The site on the crAss001_48 related protein from Aeromonas salmonicida posed a problem of mixed chemistry. It was a helical surface on which small polar side chains and aliphatic patches lay beside an arginine and several carboxylates, so a binder had to cover the greasy parts without stranding the charges. The binder here was a 124-residue nanobody. All structures and changes in binding were computed, and none was checked by experiment.

Target sequence: MSDQHIERMRKEHAELCDRLSKLNAFITTDTFGNLAIDEQNRMKRQLVAMREYADMLEARLAAVEEFRAA

Starting nanobody: QVKLEESGGGLVQAGGSLRLSCAASERTVDFMNAAWFRQAPGAEREFVAVIGWNGDRTYYADSVKGRFTISRDNAKVTVYLQMNNLKREDTAVYFCAVLWNWLERKDSKKPDYWGQGTQVTVSS

Computed backbone of the complex, before any changes:
């Protein structure tokens, strides 16, 4: 895996964590609570999907750092 | 606003066990990684253990591997640290923390929220 590909993955991961934080914060608001229940459920599922994607990027990046540190 | 409150600390003899709890005030932590750090007198705060948001992965400092177990119960919005075979060098204030980025899990300057800490004292 090239250094450029790794750096793009780090940037993508950082941006995803930021978006995840913001979506999670929105879900706690009264504005969210006033949305239709089906939309609330879709956005909660979106949060899970984003969290899992971030986990996979983290696992791939952690494997690279463990290899380089060894 | 997230509040984290640790409990379960105290005085224990070497070889003993304690279980720390960290209760969160908001379910905003359900999708965050949770960690324990500790700080001995005159030392820098150091990483102890971390668990992923869904409990599928954990990571431990070498000094506690095999003796400490981090877990979480999202139904109770609570993170735990089971500490077995305690040693005098485990004496510290233990802090609960939550963070978004797993890659920053060991960095004491990166957590998004911190608890106030609970004292653990291991006597010989």
């Amino acid at each position: 895996m090239s250094d450029q590909h790794i750096e793009r993955m780090r940037k993508e991961h950082a941006e995803l964590c930021d978006r995840l934080s913001k979506l999670n914060a929105f879900i706690t608001t009264d504005t969210f609570g006033n949305l239709a229940i089906d939309e609330q459920n879709r956005m909660k599922r979106q949060l899970v999907a984003m969290r899992e994607y971030a986990d996979m990027l983290e696992a791939r990046l952690a494997a690279v750092e463990e290899f380089r540190a060894a | 606003q997230v509040k984290l409150e640790e409990s379960g600390g105290g005085l224990v003899q070497a070889g003993g066990s304690l279980r720390l709890s960290c209760a969160a005030s908001e379910r905003t932590v359900d999708f965050m990684n949770a960690a324990w750090f500790r700080q001995a007198p005159g030392a820098e705060r150091e990483f102890v253990a971390v668990i992923g948001w869904n409990g599928d992965r954990t990571y431990y400092a070498d000094s506690v591997k095999g003796r400490f177990t981090i877990s979480r119960d999202n139904a109770k919005v609570t993170v735990y640290l089971q500490m077995n075979n305690l040693k005098r060098e485990d004496t510290a204030v233990y802090f609960c923390a939550v963070l978004w980025n797993w890659l920053e899990r060991k960095d004491s300057k990166k957590p998004d929220y911190w608890g106030q800490g609970t004292q653990v004292t291991v006597s010989s």

Residues are numbered sequentially along each chain, not by an antibody scheme. In the starting model, CDR1 lay against the target's Asn24, Thr28, Leu47, Val48 and Arg51, while CDR2 faced Arg51, Asp55 and Glu58. CDR3 covered the helix from His13 to Asn24 and also reached Arg51 and Glu58.

The first mutant was R57Y/L103W. Arg57 in CDR2 formed salt bridges with the target's Asp55 and Glu58 but also sat near Arg51, and Leu103 in CDR3 rested on His13 and Glu58. Against the starting design, the pair lost on predicted affinity. It could not be placed reliably on the target, so neither the missing charge nor the added bulk could be singled out.

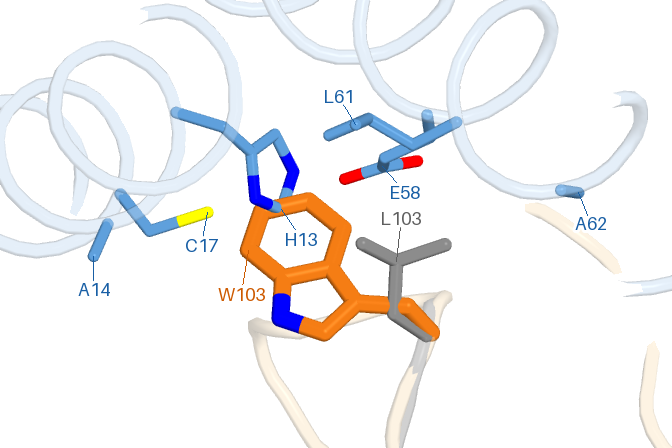
L103W, overlaid on the earlier pose near His13, Glu58 and Leu61, with the old side chain gray, the new one orange and target residues blue. These views use one predicted model apiece and draw its polar contacts as dashes; some don't hold up in repeat predictions, and the text doesn't count them.

N33Y/R57H replaced the same arginine along with CDR1's Asn33, which only grazed the target's Arg51. Together they weakened predicted binding. The pose was again uncertain, and either substitution could have been responsible.

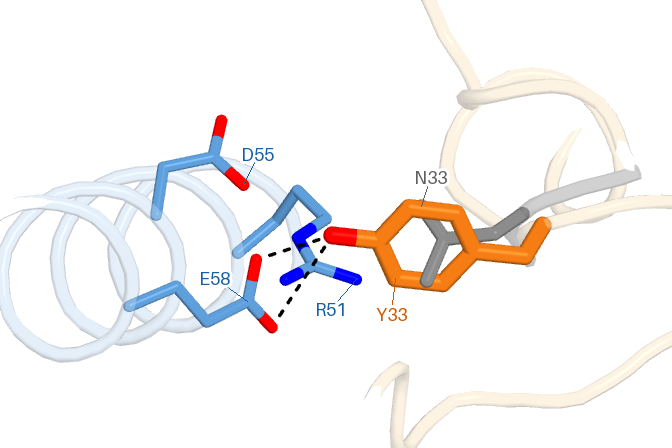
N33Y beside the target's Arg51, Asp55 and Glu58.

R57Y/W102I exchanged Arg57 and its salt bridges for tyrosine, and shrank CDR3's Trp102, which leaned on the target's Glu58. Engagement was expected to be roughly preserved. Tyr57 made no lasting contact, Ile102 still met Glu58, and the binder's Trp100 lost its backbone hydrogen bond to Arg51. Arg57 was apparently dispensable, at least alongside Ile102.

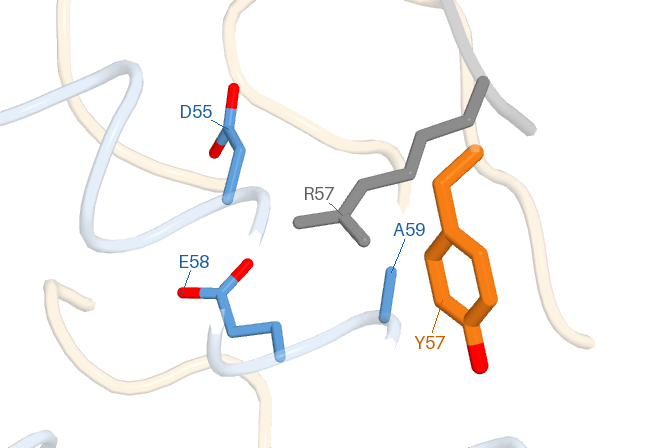
R57Y near the target's Asp55, Glu58 and Ala59.

N101Q lengthened a CDR3 side chain that nestled against the target's His13 and Cys17. The computed verdict was strongly unfavorable, and no dependable pose emerged. Since glutamine keeps the amide and adds only a methylene, space there was probably tight.

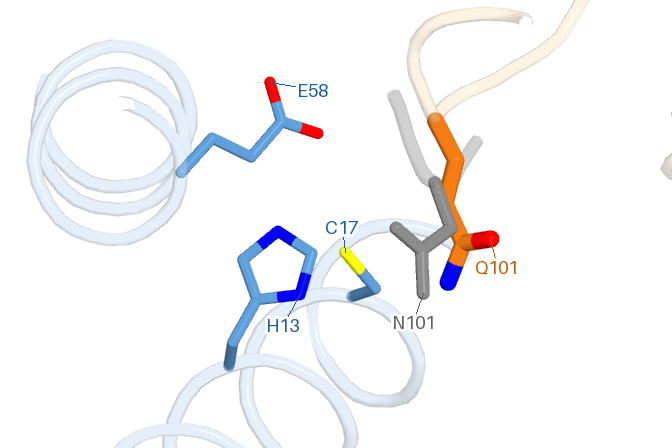
N101Q with the target's His13, Cys17 and Glu58.

W100K removed the CDR3 indole that spanned the target's Leu20, Ser21 and Asn24, at a residue that also made a backbone hydrogen bond to Arg51. The mutant lost heavily on predicted affinity and had no credible pose. A flexible lysine presumably could not replace that broad, flat surface, and it would have brought positive charge toward Arg51.

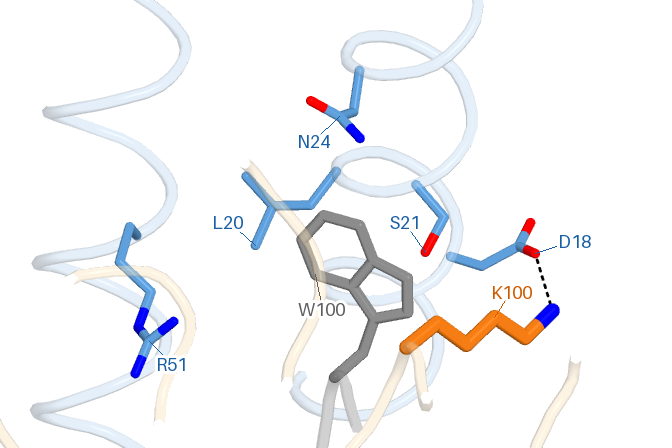
W100K among the target's Leu20, Ser21, Asn24 and Arg51.

In N54R/R105A, CDR2's Asn54 had merely brushed the target's Asp55, and CDR3's Arg105 had no persistent partner. The pair strengthened predicted binding and became the current lead. Arg54 formed salt bridges with Glu52 and Asp55, while Ala105 stayed out of contact. CDR1 also resettled: Glu26 met the target's Thr28, and the binder's Thr28 gained a side-chain hydrogen bond to Asn24 and packing against Leu47. Phe31 gave up Leu47 and its hydrogen bond to Arg51. Charge complementarity was a plausible reason for the gain, though the substitutions were never separated.

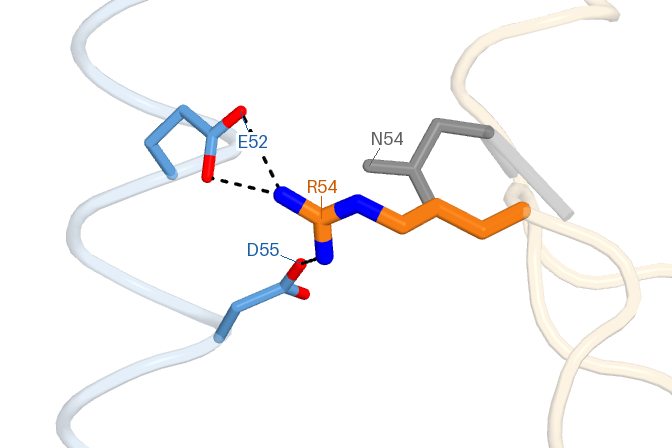
N54R facing the target's Glu52 and Asp55.

W53H altered the neighboring CDR2 residue, whose indole lay on the target's Arg51 and Asp55 and hydrogen-bonded to the latter. Modelled engagement was enhanced, and the substitution joined the lead. His53 kept those contacts, Phe31 recovered its backbone hydrogen bond to Arg51, and the framework's Gln1 gained a main-chain hydrogen bond with the target's Thr28, although Arg54 let go of Glu52. The smaller ring may have let the nanobody seat more comfortably.

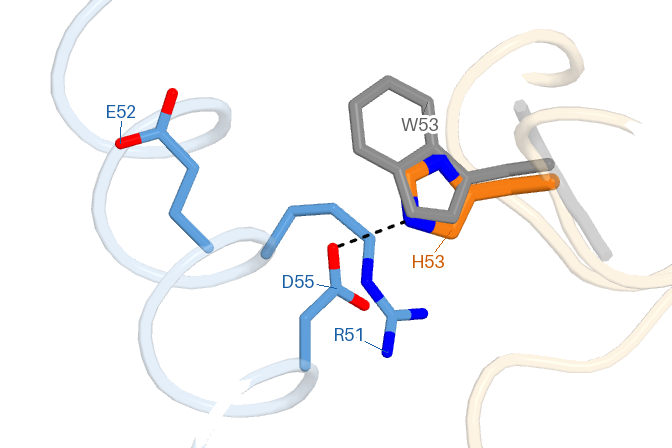
W53H with the target's Arg51, Glu52 and Asp55.

H53R then put a long cation in place of that histidine between the target's Arg51 and Asp55. The prediction was sharply unfavorable, with no trustworthy pose. Arginine might have paired with Asp55, but its length and repulsion from Arg51 likely counted for more.

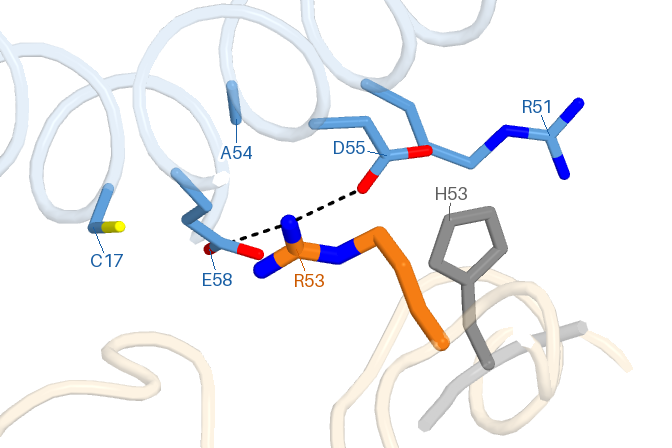
H53R near the target's Arg51, Asp55 and Glu58.

H53L/L103P changed the same histidine together with Leu103, which by then touched only the target's His13. Against the current lead, it fell far behind on predicted affinity and could not be positioned with confidence. Leucine's side chain cannot hydrogen-bond to Asp55, and proline may have distorted CDR3; either could have done the damage.

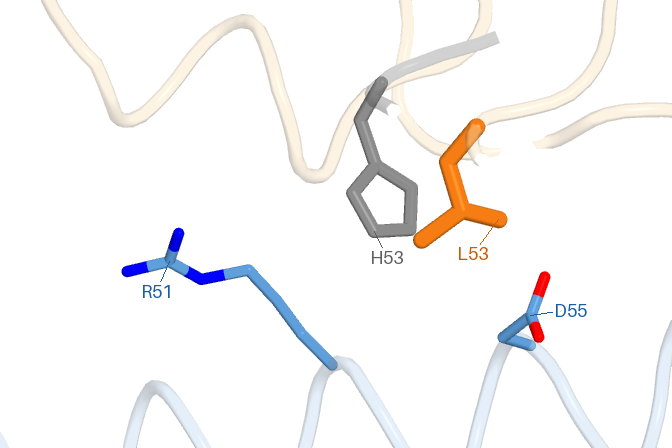
H53L beside the target's Arg51 and Asp55.

D112Y replaced a CDR3 carboxylate that accepted a hydrogen bond from the target's Ser21. It greatly weakened computed binding. Tyr112 still lay against Ser21, but the bond was gone and Trp100 had slipped off Leu47. The bulky ring seemed to disturb the loop as well as remove a polar link.

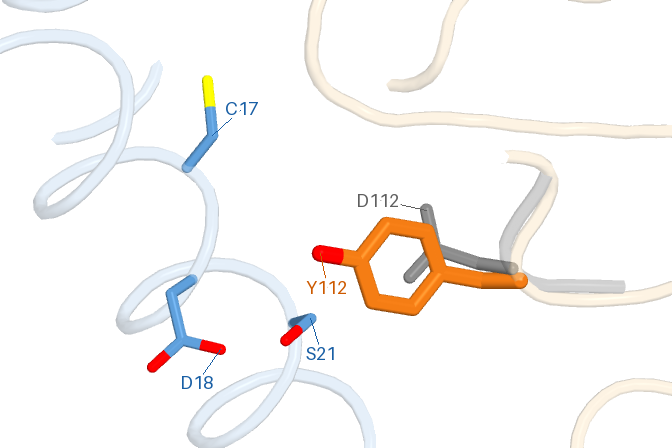
D112Y with the target's Cys17, Asp18 and Ser21.

F31P targeted the CDR1 phenylalanine that covered the target's Val48 and Arg51 and made a backbone hydrogen bond to the latter. Engagement was expected to be impaired. Pro31 kept the bond but lost the packing, and Gln1 and Glu26 left the target's Thr28. Arg54 regained Glu52, but that apparently did not offset the lost nonpolar cover.

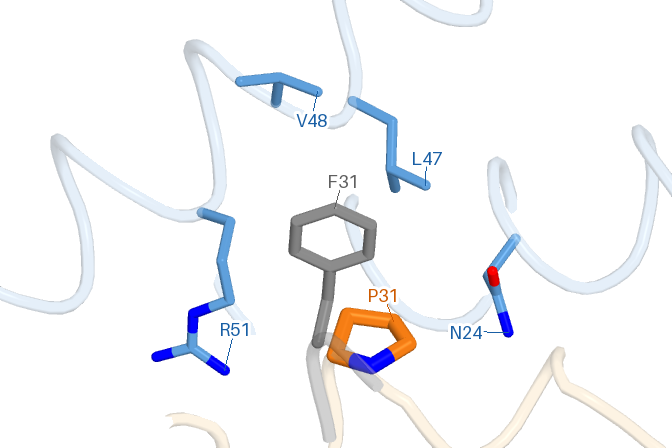
F31P near the target's Leu47, Val48 and Arg51.

F31I tried a branched aliphatic side chain on the same Val48 and Arg51 patch. The computed verdict was about neutral, so the lead kept Phe31. Ile31 lacked the backbone hydrogen bond but packed against Leu47, Val48 and Arg51, suggesting that hydrophobic bulk mattered more than aromaticity.

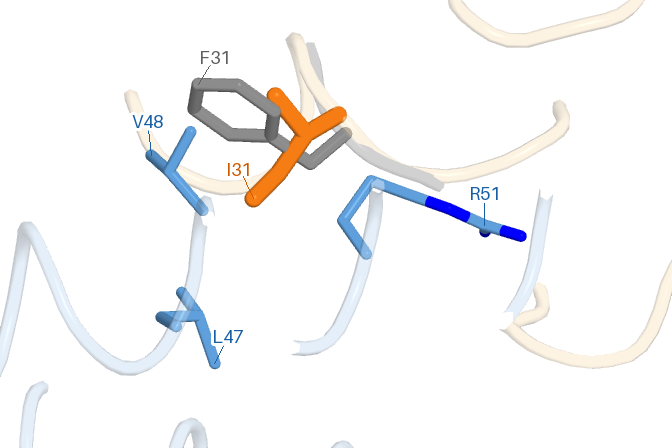
F31I against the target's Leu47, Val48 and Arg51.

N101D gave a charge to the asparagine lying against the target's His13 and Cys17. It won on predicted affinity and was carried forward. Asp101 retained only the Cys17 contact, so the contacts did not explain the gain. Unlike glutamine, aspartate preserved the short reach, and its charge may have suited the nearby histidine.

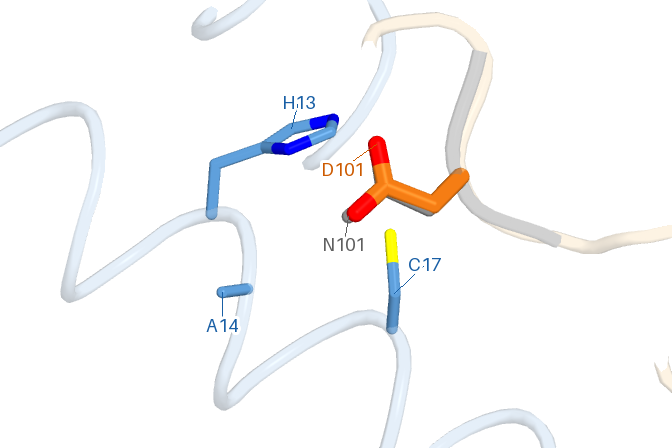
N101D beside the target's His13, Ala14 and Cys17.

T28N changed the binder's Thr28, which hydrogen-bonded to the target's Asn24 and rested on Leu47. Predicted binding dropped steeply. Asn28 still bonded to Asn24 but abandoned Leu47, Gln1 and Glu26 lost their hold on the target's Thr28, and Phe31 lost its hydrogen bond to Arg51. Threonine's combination of hydroxyl and methyl probably helped position the whole loop.

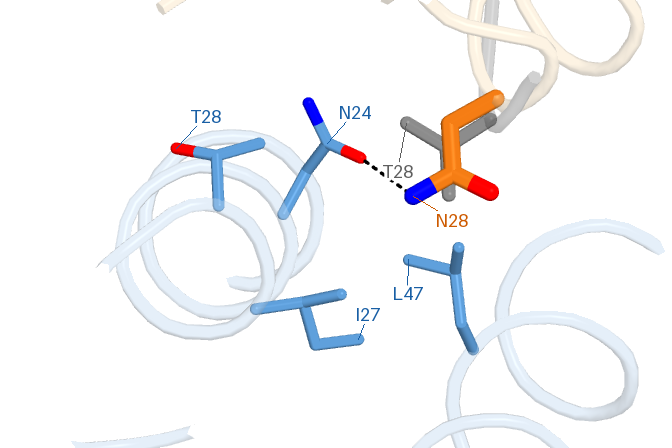
T28N among the target's Asn24, Ile27, Thr28 and Leu47.

R54Y/Y113K replaced Arg54, salt-bridged to the target's Asp55, and CDR3's Tyr113, which skimmed Asn24 and Ala25. Modelled engagement was severely impaired. Tyr54 hydrogen-bonded to Glu52 instead, Lys113 found no stable partner, and the binder's Thr28 and Trp100 both came off Leu47 as Phe31 moved onto it. Losing the ion pair was a likely cost, but Y113K may have shared the blame.

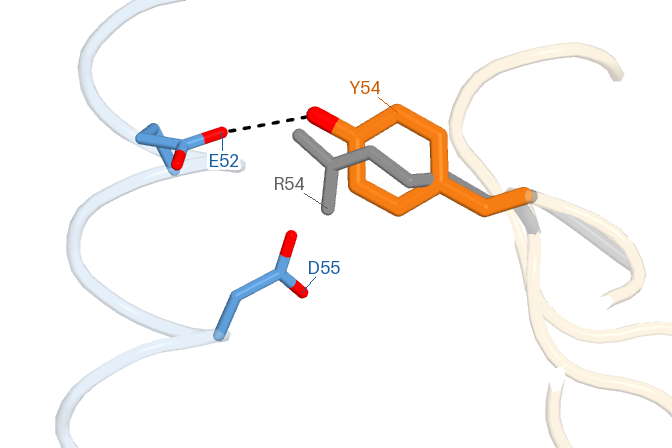
R54Y facing the target's Glu52 and Asp55.

F31D put a carboxylate where phenylalanine covered the target's Val48 and Arg51. The prediction was unfavorable. Asp31 touched only Arg51 and formed no salt bridge with it. As with proline, leaving Val48 uncovered seemed costly.

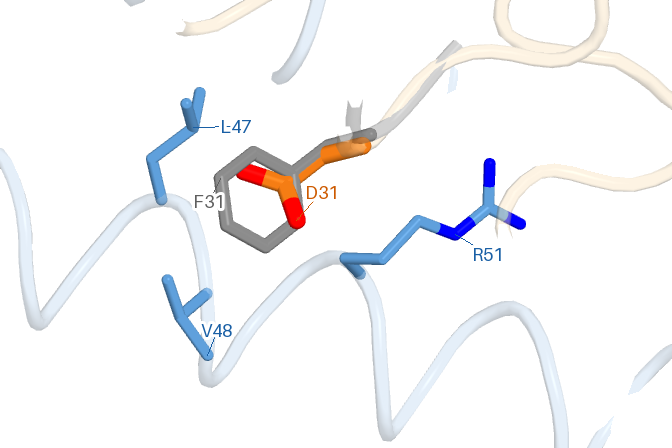
F31D near the target's Leu47, Val48 and Arg51.

T28I/H53S changed both the binder's Thr28, which bridged the target's Asn24 and Leu47, and His53, which bridged Arg51 and Asp55. Against the current lead, it lost by a wide margin on predicted affinity and yielded no reliable pose. Isoleucine lacks the hydroxyl and serine lacks the ring, but their effects could not be disentangled.

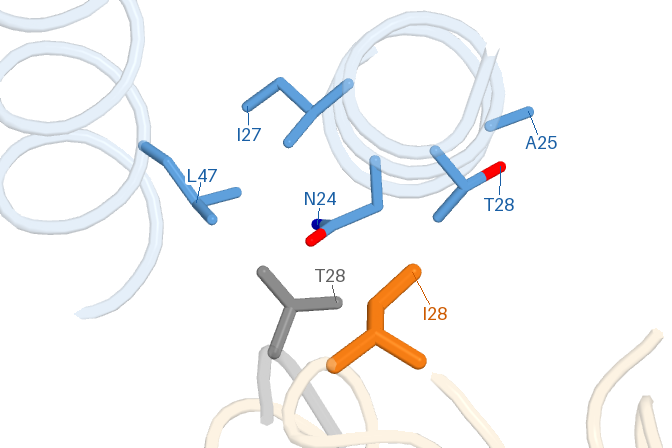
T28I with the target's Asn24, Ile27, Thr28 and Leu47.

The best design overall was therefore W53H/N54R/N101D/R105A. It had a confidently modelled interface and was predicted to bind far better than the starting nanobody.

Final nanobody: QVKLEESGGGLVQAGGSLRLSCAASERTVDFMNAAWFRQAPGAEREFVAVIGHRGDRTYYADSVKGRFTISRDNAKVTVYLQMNNLKREDTAVYFCAVLWDWLEAKDSKKPDYWGQGTQVTVSS

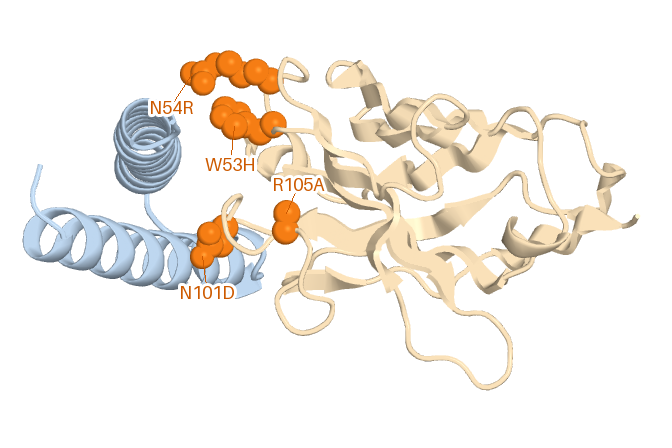
The final complex, with the target pale blue, the binder pale orange and the side chains that differ from the start as orange spheres.

The predictions favored a binder anchored by Trp100, whose broad ring ultimately reached the target's Cys17, Leu20, Ser21, Asn24 and Leu47. In CDR1, they favored threonine at 28 to serve both Asn24 and Leu47, and a sizeable hydrophobe at 31, phenylalanine or isoleucine, over Val48 and Arg51. CDR2 did best with a compact hydrogen-bonding ring at 53 and, on the evidence of paired substitutions, arginine at 54 opposite Asp55. Aspartate was preferred at 101 beside Cys17 and at 112 beside Ser21, while positions 57 and 102 tolerated at least one joint change. The predictions argued against new cations at 53 or 100 near Arg51, extra length at 101, a bulky ring at 112, asparagine at 28, and proline or aspartate at 31.